Q: What is the target, and where is its site?

A: It is a DUF7662 domain-containing protein from Sphingobium lactosutens. The modelled site spans helices, a strand and nearby loops.

Q: Here is the target sequence: MRGTEKIMAGKYEALREHLKNCKFAEFELTFAKIEMIIGGPLPKSAYTPQFWANTSDLTQPQRKAIAASGFESFLISGSKKVKFKRL

The starting binder is this nanobody: QVQLVESGGGLVQPGGSLRLSCAASGFEFSRANLAWFRQAPGKEREGVSWLSASGNRPTYVDSVKDRFTISRHNANNTVYLQMNMLKPEDTAIYYCAAKGPKYDPDDNPYRVYWGQGTQVTVSS

This is the structural model for those sequences.
């Protein structure tokens, strides 16, 4: 690995590491659990499916972190939960 | 066995102050991410303040910023929430929460520990 990956660190880096070390292939996390992982509030945009389900837009930091972990995600409508599935 | 026990809640007038404490045991407290959440009657539980183990940096929701201060005292395994300039909308049950490090052999990666809560009532 080249030595430049550390500049991509941000509030979602902890989520990337959490997912990458997870041994389960499919599971759900509540917003509260995600906030405990990242150490801060999710933004208002996290309440929309587009925040979680945009698989092709890696300019967004949460999308970059989730994709780099080897997972896809989507919002479970109306429940403040996110489903994660290993690719 | 993990325990989180909140205390320090009570009835206070608007503009008053309270200090919540959460005594923790049964896990590696100094490496844990810590938080306070609250749940008002008829509402969903919401995060209030977070204190990450990495960098020990506090974060607050906008509605409590500059009024609430989260701190940790690793020597006595306690996290605090100092609440100043309290408003009626701060009325809620306040819950302490903790999550261990990203990789801990005794925790599964999704485990968040919760206390039983302490009631804060702000009423004129």

How should I read the comparisons?

A: All structures and effects come from computation, with nothing measured by experiment. Each variant is built on the current lead and compared with it. Numbering is sequential along each chain and follows no antibody scheme.

Q: Sort L34I+A98P+K102R into one of three bins: stronger binder, weaker binder, or no change.

A: A much weaker binder, by prediction. Binder Lys102 in CDR3 starts with a salt bridge to target Glu17, while binder Leu34 and Ala98 only graze target Met36. The variant has no reliable pose. Proline might distort the base of CDR3, but no mutation is isolated.

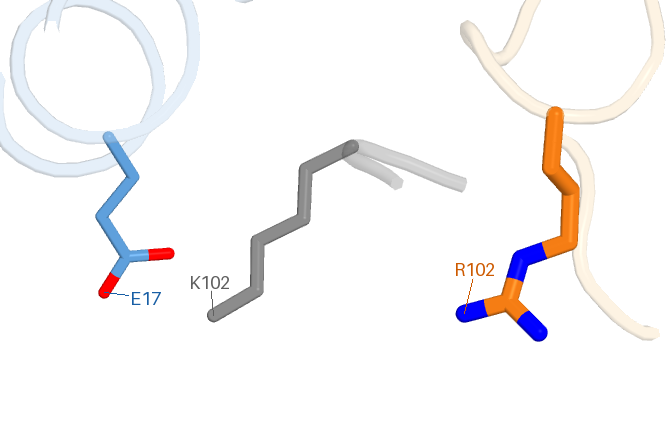
K102R overlaid on the earlier pose near target Glu17, with the old side chain gray, the new one orange and target residues blue. In every panel, a dashed line is a polar contact in that particular model; some don't hold up in repeat predictions, and the text doesn't count them.

Q: Does V112L weaken or strengthen binding to the target?

A: It strengthens predicted binding and becomes the current lead. In CDR3, Val112 rests against target Lys33 and Met36. Leucine keeps both and also reaches target Ala32, so its extra carbon probably fits this helix surface better.

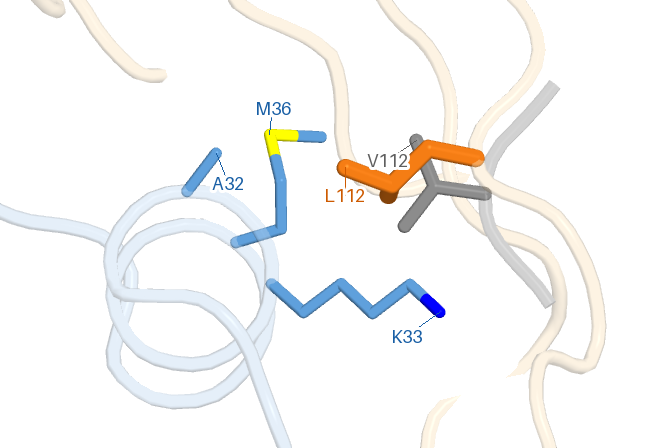
V112L beside target Ala32, Lys33 and Met36.

Q: Estimate whether N108H improves, impairs, or maintains binding.

A: It likely maintains binding in the model, and the lead stays. Binder Asn108 skims target Phe24. Histidine settles against that ring and makes a backbone hydrogen bond to target Lys33, yet these additions bring no evident benefit.

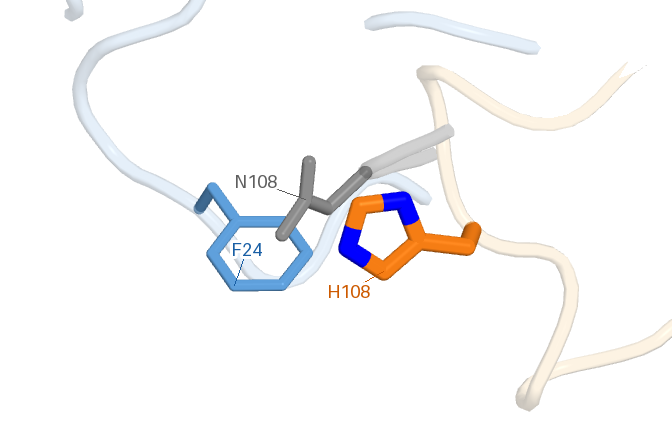
N108H beside target Phe24.

Q: Where does L112Y belong: stronger, weaker, or unchanged?

A: Predicted weaker. Tyrosine keeps leucine's contacts with target Lys33 and Met36 but loses Ala32. Its long, polar-tipped side chain may fit this patch less well.

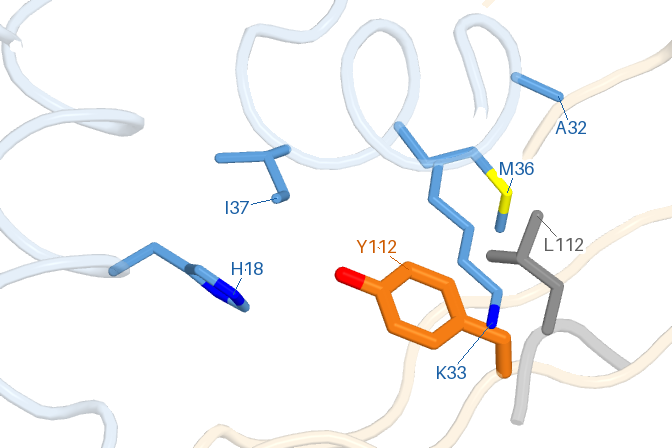
L112Y among target His18, Ala32, Lys33, Met36 and Ile37.

Q: Does T59P weaken or strengthen binding?

A: It greatly weakens computed binding. Thr59 in CDR2 hydrogen-bonds to the backbone of target Gly39 and lies against Gly40. Proline trades these for contact with target Pro41. It cannot donate a hydrogen bond, which plausibly matters beside exposed backbone.

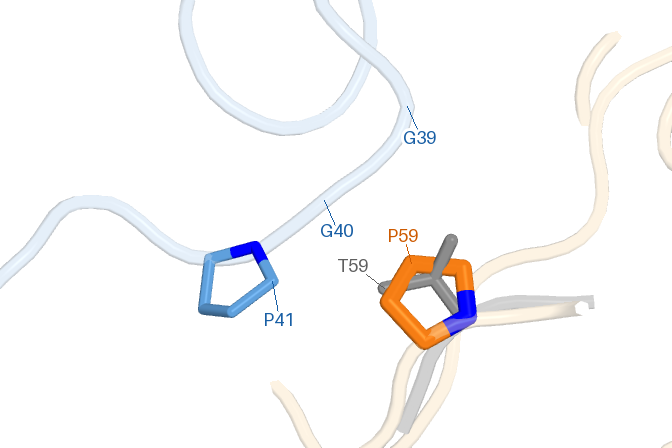
T59P beside target Gly39, Gly40 and Pro41.

Q: Would W50K improve, impair, or maintain binding?

A: It is expected to impair binding severely. Trp50 in CDR2 covers target Glu35, Met36 and the loop from Gly39 to Pro41. With lysine, no dependable pose emerges. A thin, charged chain is probably a poor substitute for that broad ring.

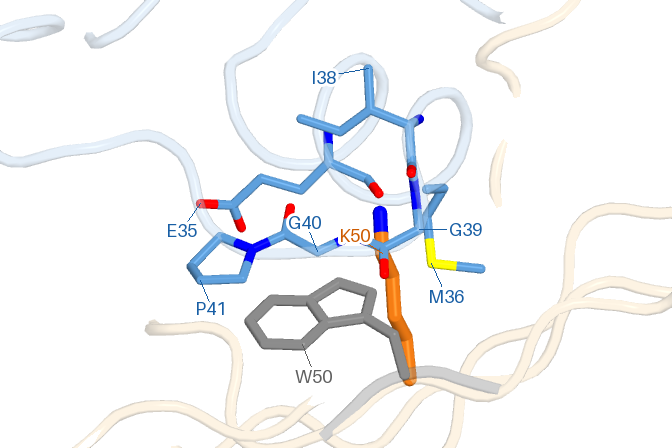
W50K overlaid on the earlier pose near target Glu35, Met36 and Ile38 through Pro41.

Q: Sort A98S+Y103F+D107F: stronger, weaker, or no change.

A: Much weaker, as modelled. Binder position 98 still grazes target Met36, and 103 has no lasting contact either way. Binder Asp107 is peripheral, whereas Phe107 leans on target Lys23 and Phe24. Meanwhile binder Ala97 loses target Met36. That loss may contribute, but the blame cannot be divided among the mutations.

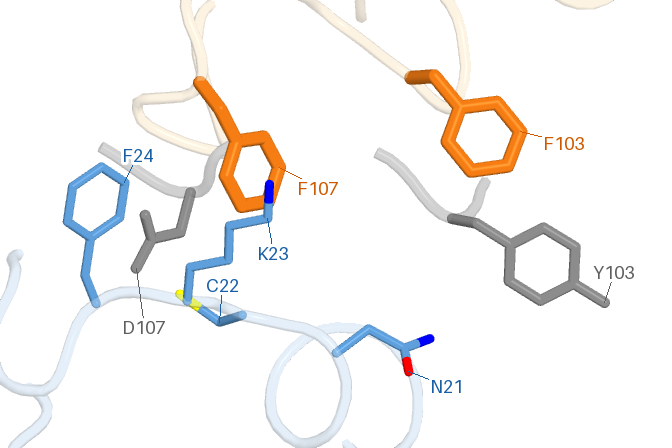
Y103F+D107F near target Asn21 through Phe24, with the old binder overlaid on the new pose.

Q: Does L34F+A98T+L112G weaken or strengthen binding?

A: It sharply weakens predicted binding. Glycine removes the binder side chain covering target Ala32, Lys33 and Met36. Binder positions 34 and 35 also lose touch with that methionine, while Thr98 still skims it. The missing leucine is a plausible cause, though not an isolated one.

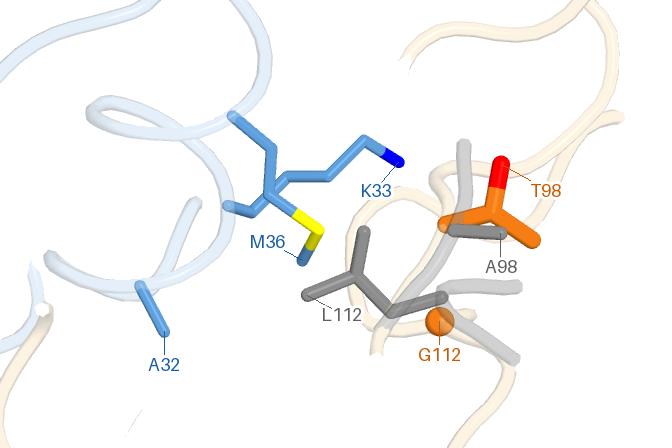
A98T+L112G beside target Ala32, Lys33 and Met36.

Q: Estimate whether L112N improves, impairs, or maintains binding.

A: It likely impairs binding, by prediction. Asparagine is near leucine in size but polar, and like tyrosine it retains target Lys33 and Met36 while losing Ala32. This suggests that nonpolar contact extending to Ala32 matters.

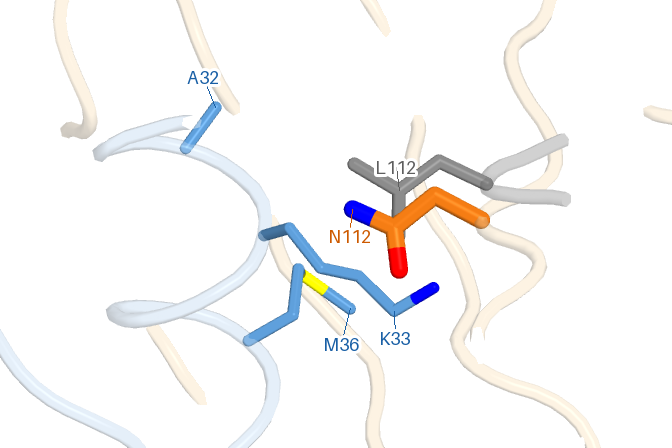
L112N beside target Ala32, Lys33 and Met36.

Q: Which bin fits W50F+T59F+D107E: stronger, weaker, or no change?

A: Predicted far weaker. Binder Phe50 reaches the same residues as tryptophan, and position 107 remains marginal. Binder Phe59 lies against target Gly40 and Pro41 but lacks threonine's hydrogen bond to Gly39, echoing T59P.

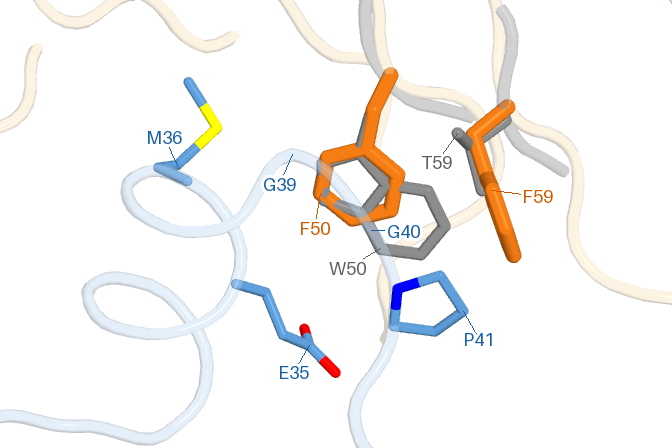
W50F+T59F beside target Glu35, Met36 and Gly39 through Pro41.

Q: Does W50F+D104N+D107E weaken or strengthen binding?

A: It weakens modelled binding. On the binder, Phe50 again keeps tryptophan's partners, position 104 stays off the target, and Glu107 just brushes target Phe24. The contacts do not explain the decline. It is milder than the previous one, which is consistent with a cost for replacing binder Thr59.

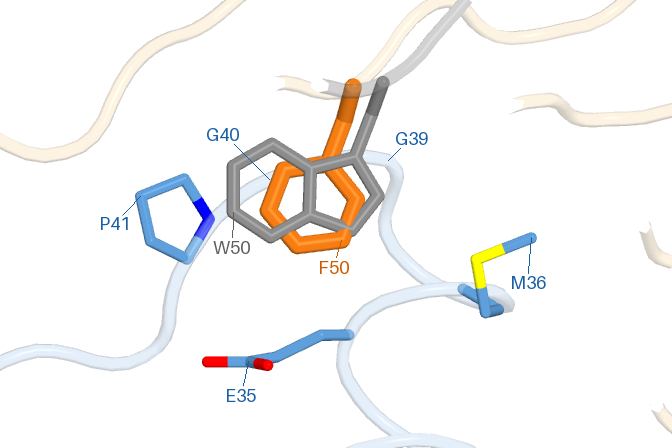
W50F beside target Glu35, Met36 and Gly39 through Pro41.

Q: Is A35E likely to improve, impair, or maintain binding?

A: The prediction is a severe impairment. Ala35 in CDR1 sits against target Met36, and the glutamate variant cannot be placed reliably. A larger, charged group probably fits badly against that nonpolar side chain.

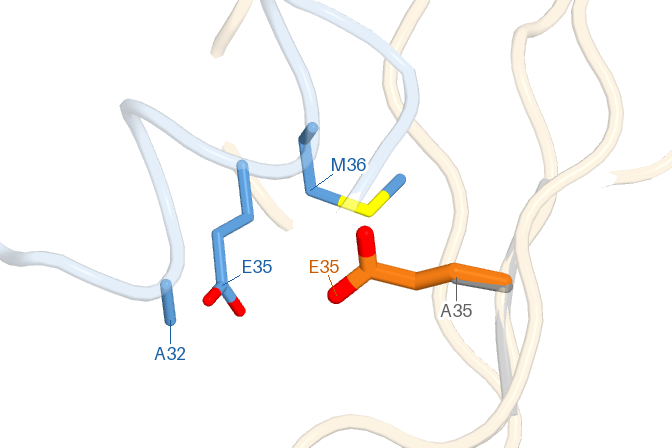
A35E overlaid on the earlier pose near target Ala32, Glu35 and Met36.

Q: Sort K99Y: stronger binder, weaker binder, or no change.

A: A stronger binder by prediction, and now the current lead. Lys99 in CDR3 contacts target Met36 and Ile37. Tyrosine keeps these, adds packing against target His18 and Lys33, and hydrogen-bonds to the histidine. Removing a positive charge near target Lys33 may also help.

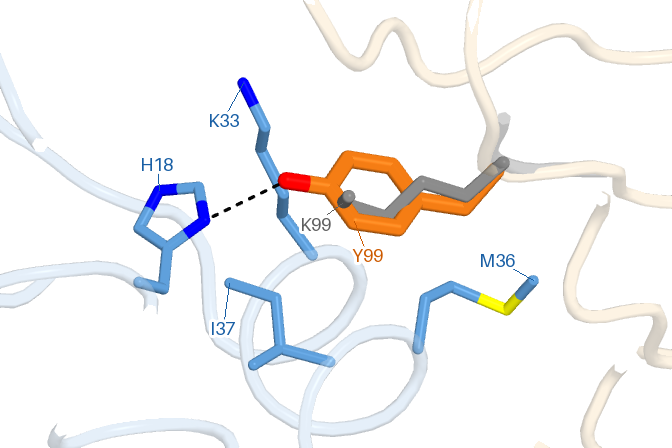
K99Y among target His18, Lys33, Met36 and Ile37.

Q: Does Y99D+D107S+R111E weaken or strengthen binding?

A: It strengthens computed binding, and all three mutations enter the current lead. Binder Asp99 gives up target His18 and Ile37 but forms a salt bridge with Lys33. Binder Glu111 adds a backbone hydrogen bond to that lysine, where arginine has no stable contact, and position 107 stays clear of the target.

Elsewhere, binder Tyr110 gains target Phe27 and Leu29, while binder Asn33, Phe37 and Ala97 lose interactions with target Met36. A more acidic environment plausibly suits the target's lysine, but no single mutation can take the credit.

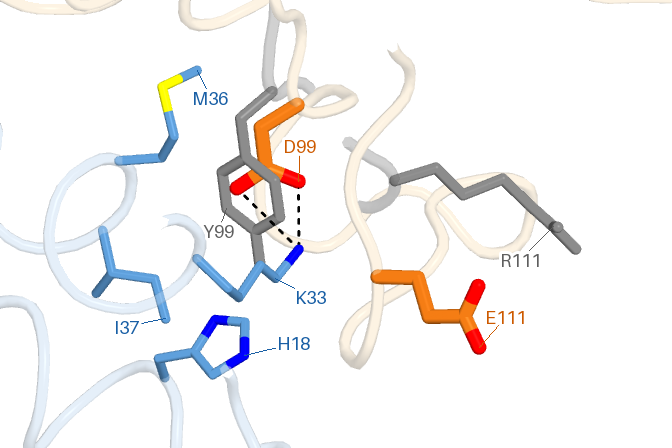
Y99D+R111E among target His18, Lys33, Met36 and Ile37.

Q: Estimate whether L34S+A35F+D99F improves, impairs, or maintains binding.

A: It is predicted to impair binding badly, and no trustworthy pose results. Binder Phe99 cannot keep the salt bridge to target Lys33, and binder Phe35 may crowd target Met36. Binder Leu34 hardly meets the target, so serine there might act through the nanobody's fold. These possibilities cannot be separated.

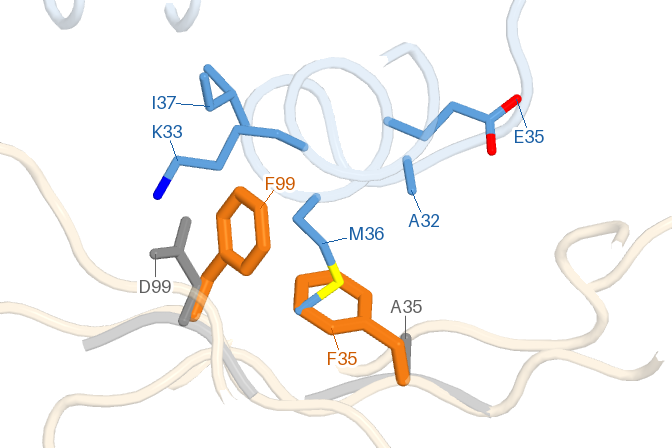
A35F+D99F overlaid on the earlier pose near target Ala32, Lys33 and Met36.

Q: Is L34W+A35L+N108L stronger, weaker, or unchanged?

A: Much weaker in the model. Binder Trp34 still grazes target Met36, and Leu35 still presses on it, but the pose moves. Binder Leu108 contacts target Phe24 in place of the lead's backbone hydrogen bond to Lys33. Binder Pro109 gains packing nearby, while binder Phe37 loses target Ala32 and binder Trp50 loses target Met36. Added bulk in CDR1 may be displacing the helix.

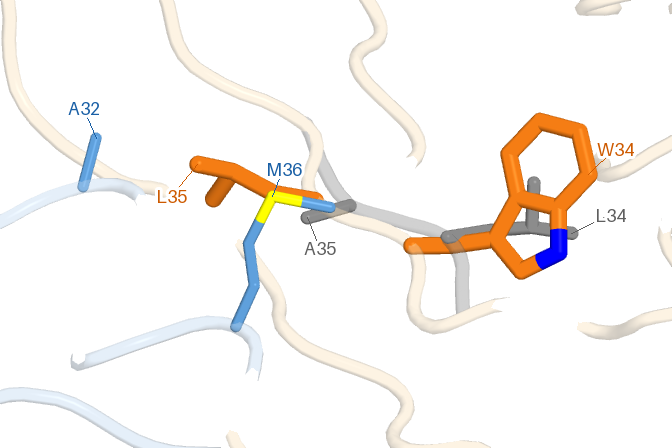
L34W+A35L beside target Ala32 and Met36.

Q: Does Y110R weaken or strengthen binding?

A: Neither; predicted binding is about steady, and the lead stays. Tyr110 in CDR3 lies against target Cys22, Phe24, Phe27 and Leu29 and hydrogen-bonds to the backbone of target Lys23 and Phe24. Arginine merely brushes target Lys33. The contacts do not explain why losing so much costs so little.

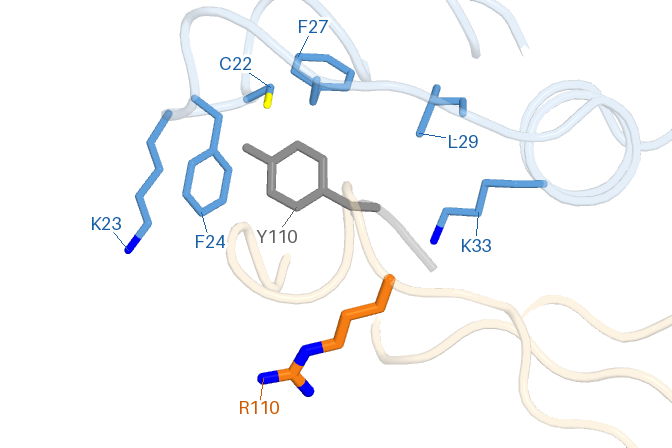
Y110R among target Cys22, Lys23, Phe24, Phe27, Leu29 and Lys33.

Q: Would N33A+Y110I+L112F improve, impair, or maintain binding?

A: It is expected to maintain binding, and is not carried forward. Binder position 33 remains marginal. Binder Ile110 keeps target Phe24, Phe27 and Leu29 without tyrosine's hydrogen bonds. Binder Phe112 covers target Ala32, Lys33 and Met36 as leucine does, so a nonpolar ring seems acceptable there, at least in this combination.

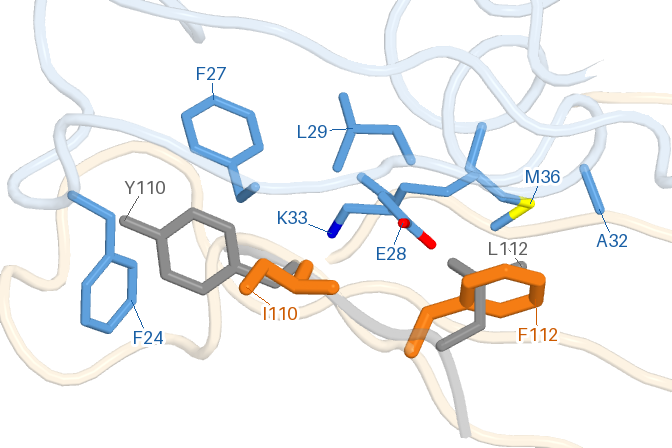
Y110I+L112F among target Phe24, Phe27, Leu29, Ala32, Lys33 and Met36.

Q: Sort D99E+K102R+L112W: stronger, weaker, or no change.

A: Predicted far weaker, with no reliable pose. In the lead, binder Asp99 and Leu112 both meet target Lys33 and Met36, while binder Lys102 only skims target Ala14 and Glu17. Enlarging both helix-facing side chains may overcrowd their shared patch, though the individual effects are unknown.

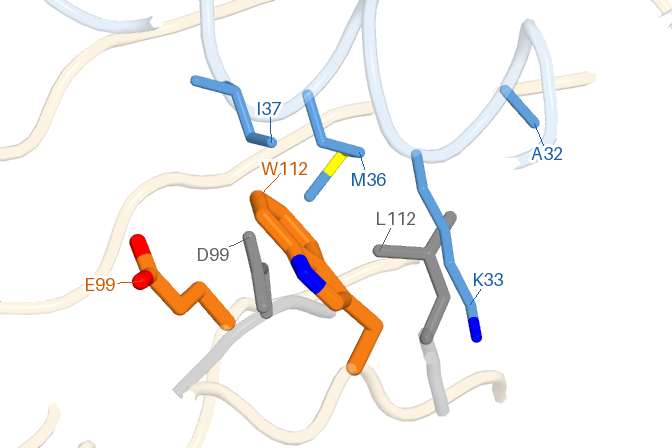
D99E+L112W overlaid on the earlier pose near target Ala32, Lys33, Met36 and Ile37.

Q: Which design is best overall?

A: The lead carrying K99D+D107S+R111E+V112L relative to the start. It is predicted to bind far better than the starting nanobody, with a confidently modelled interface. Its sequence is: QVQLVESGGGLVQPGGSLRLSCAASGFEFSRANLAWFRQAPGKEREGVSWLSASGNRPTYVDSVKDRFTISRHNANNTVYLQMNMLKPEDTAIYYCAADGPKYDPDSNPYELYWGQGTQVTVSS

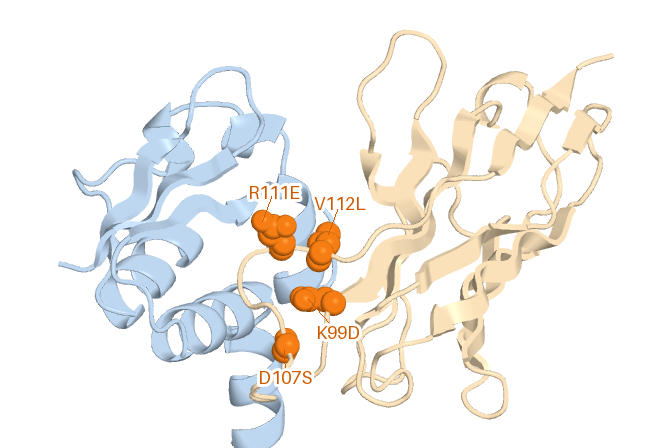
The final complex, with the target pale blue, the binder pale orange and side chains that differ from the start as orange spheres.

Q: What does this target want from a binder?

A: The predictions favor close, largely nonpolar packing around the target helix bearing Ala32, Lys33 and Met36. On the binder, that means a small Ala35 and a hydrophobic side chain at 112 that reaches target Ala32, with leucine best supported. Framework Phe37 and Trp114 also meet that alanine, and framework Glu44 pairs with target Lys80.

They also favor complementing target Lys33. At binder position 99, tyrosine beats lysine, and aspartate does better still when accompanied by Ser107 and Glu111. For the target loop from Gly39 to Pro41, they prefer the binder's broad Trp50 and hydrogen-bonding Thr59. Binder position 110 tolerates quite different side chains despite tyrosine's extensive contacts.

The binder changes they disfavor are charge at 35, lysine at 50, loss of the hydrogen bond at 59, and polar side chains at 112. Bulk at 35 and glycine or tryptophan at 112 also look risky, although that evidence comes only from combined mutations.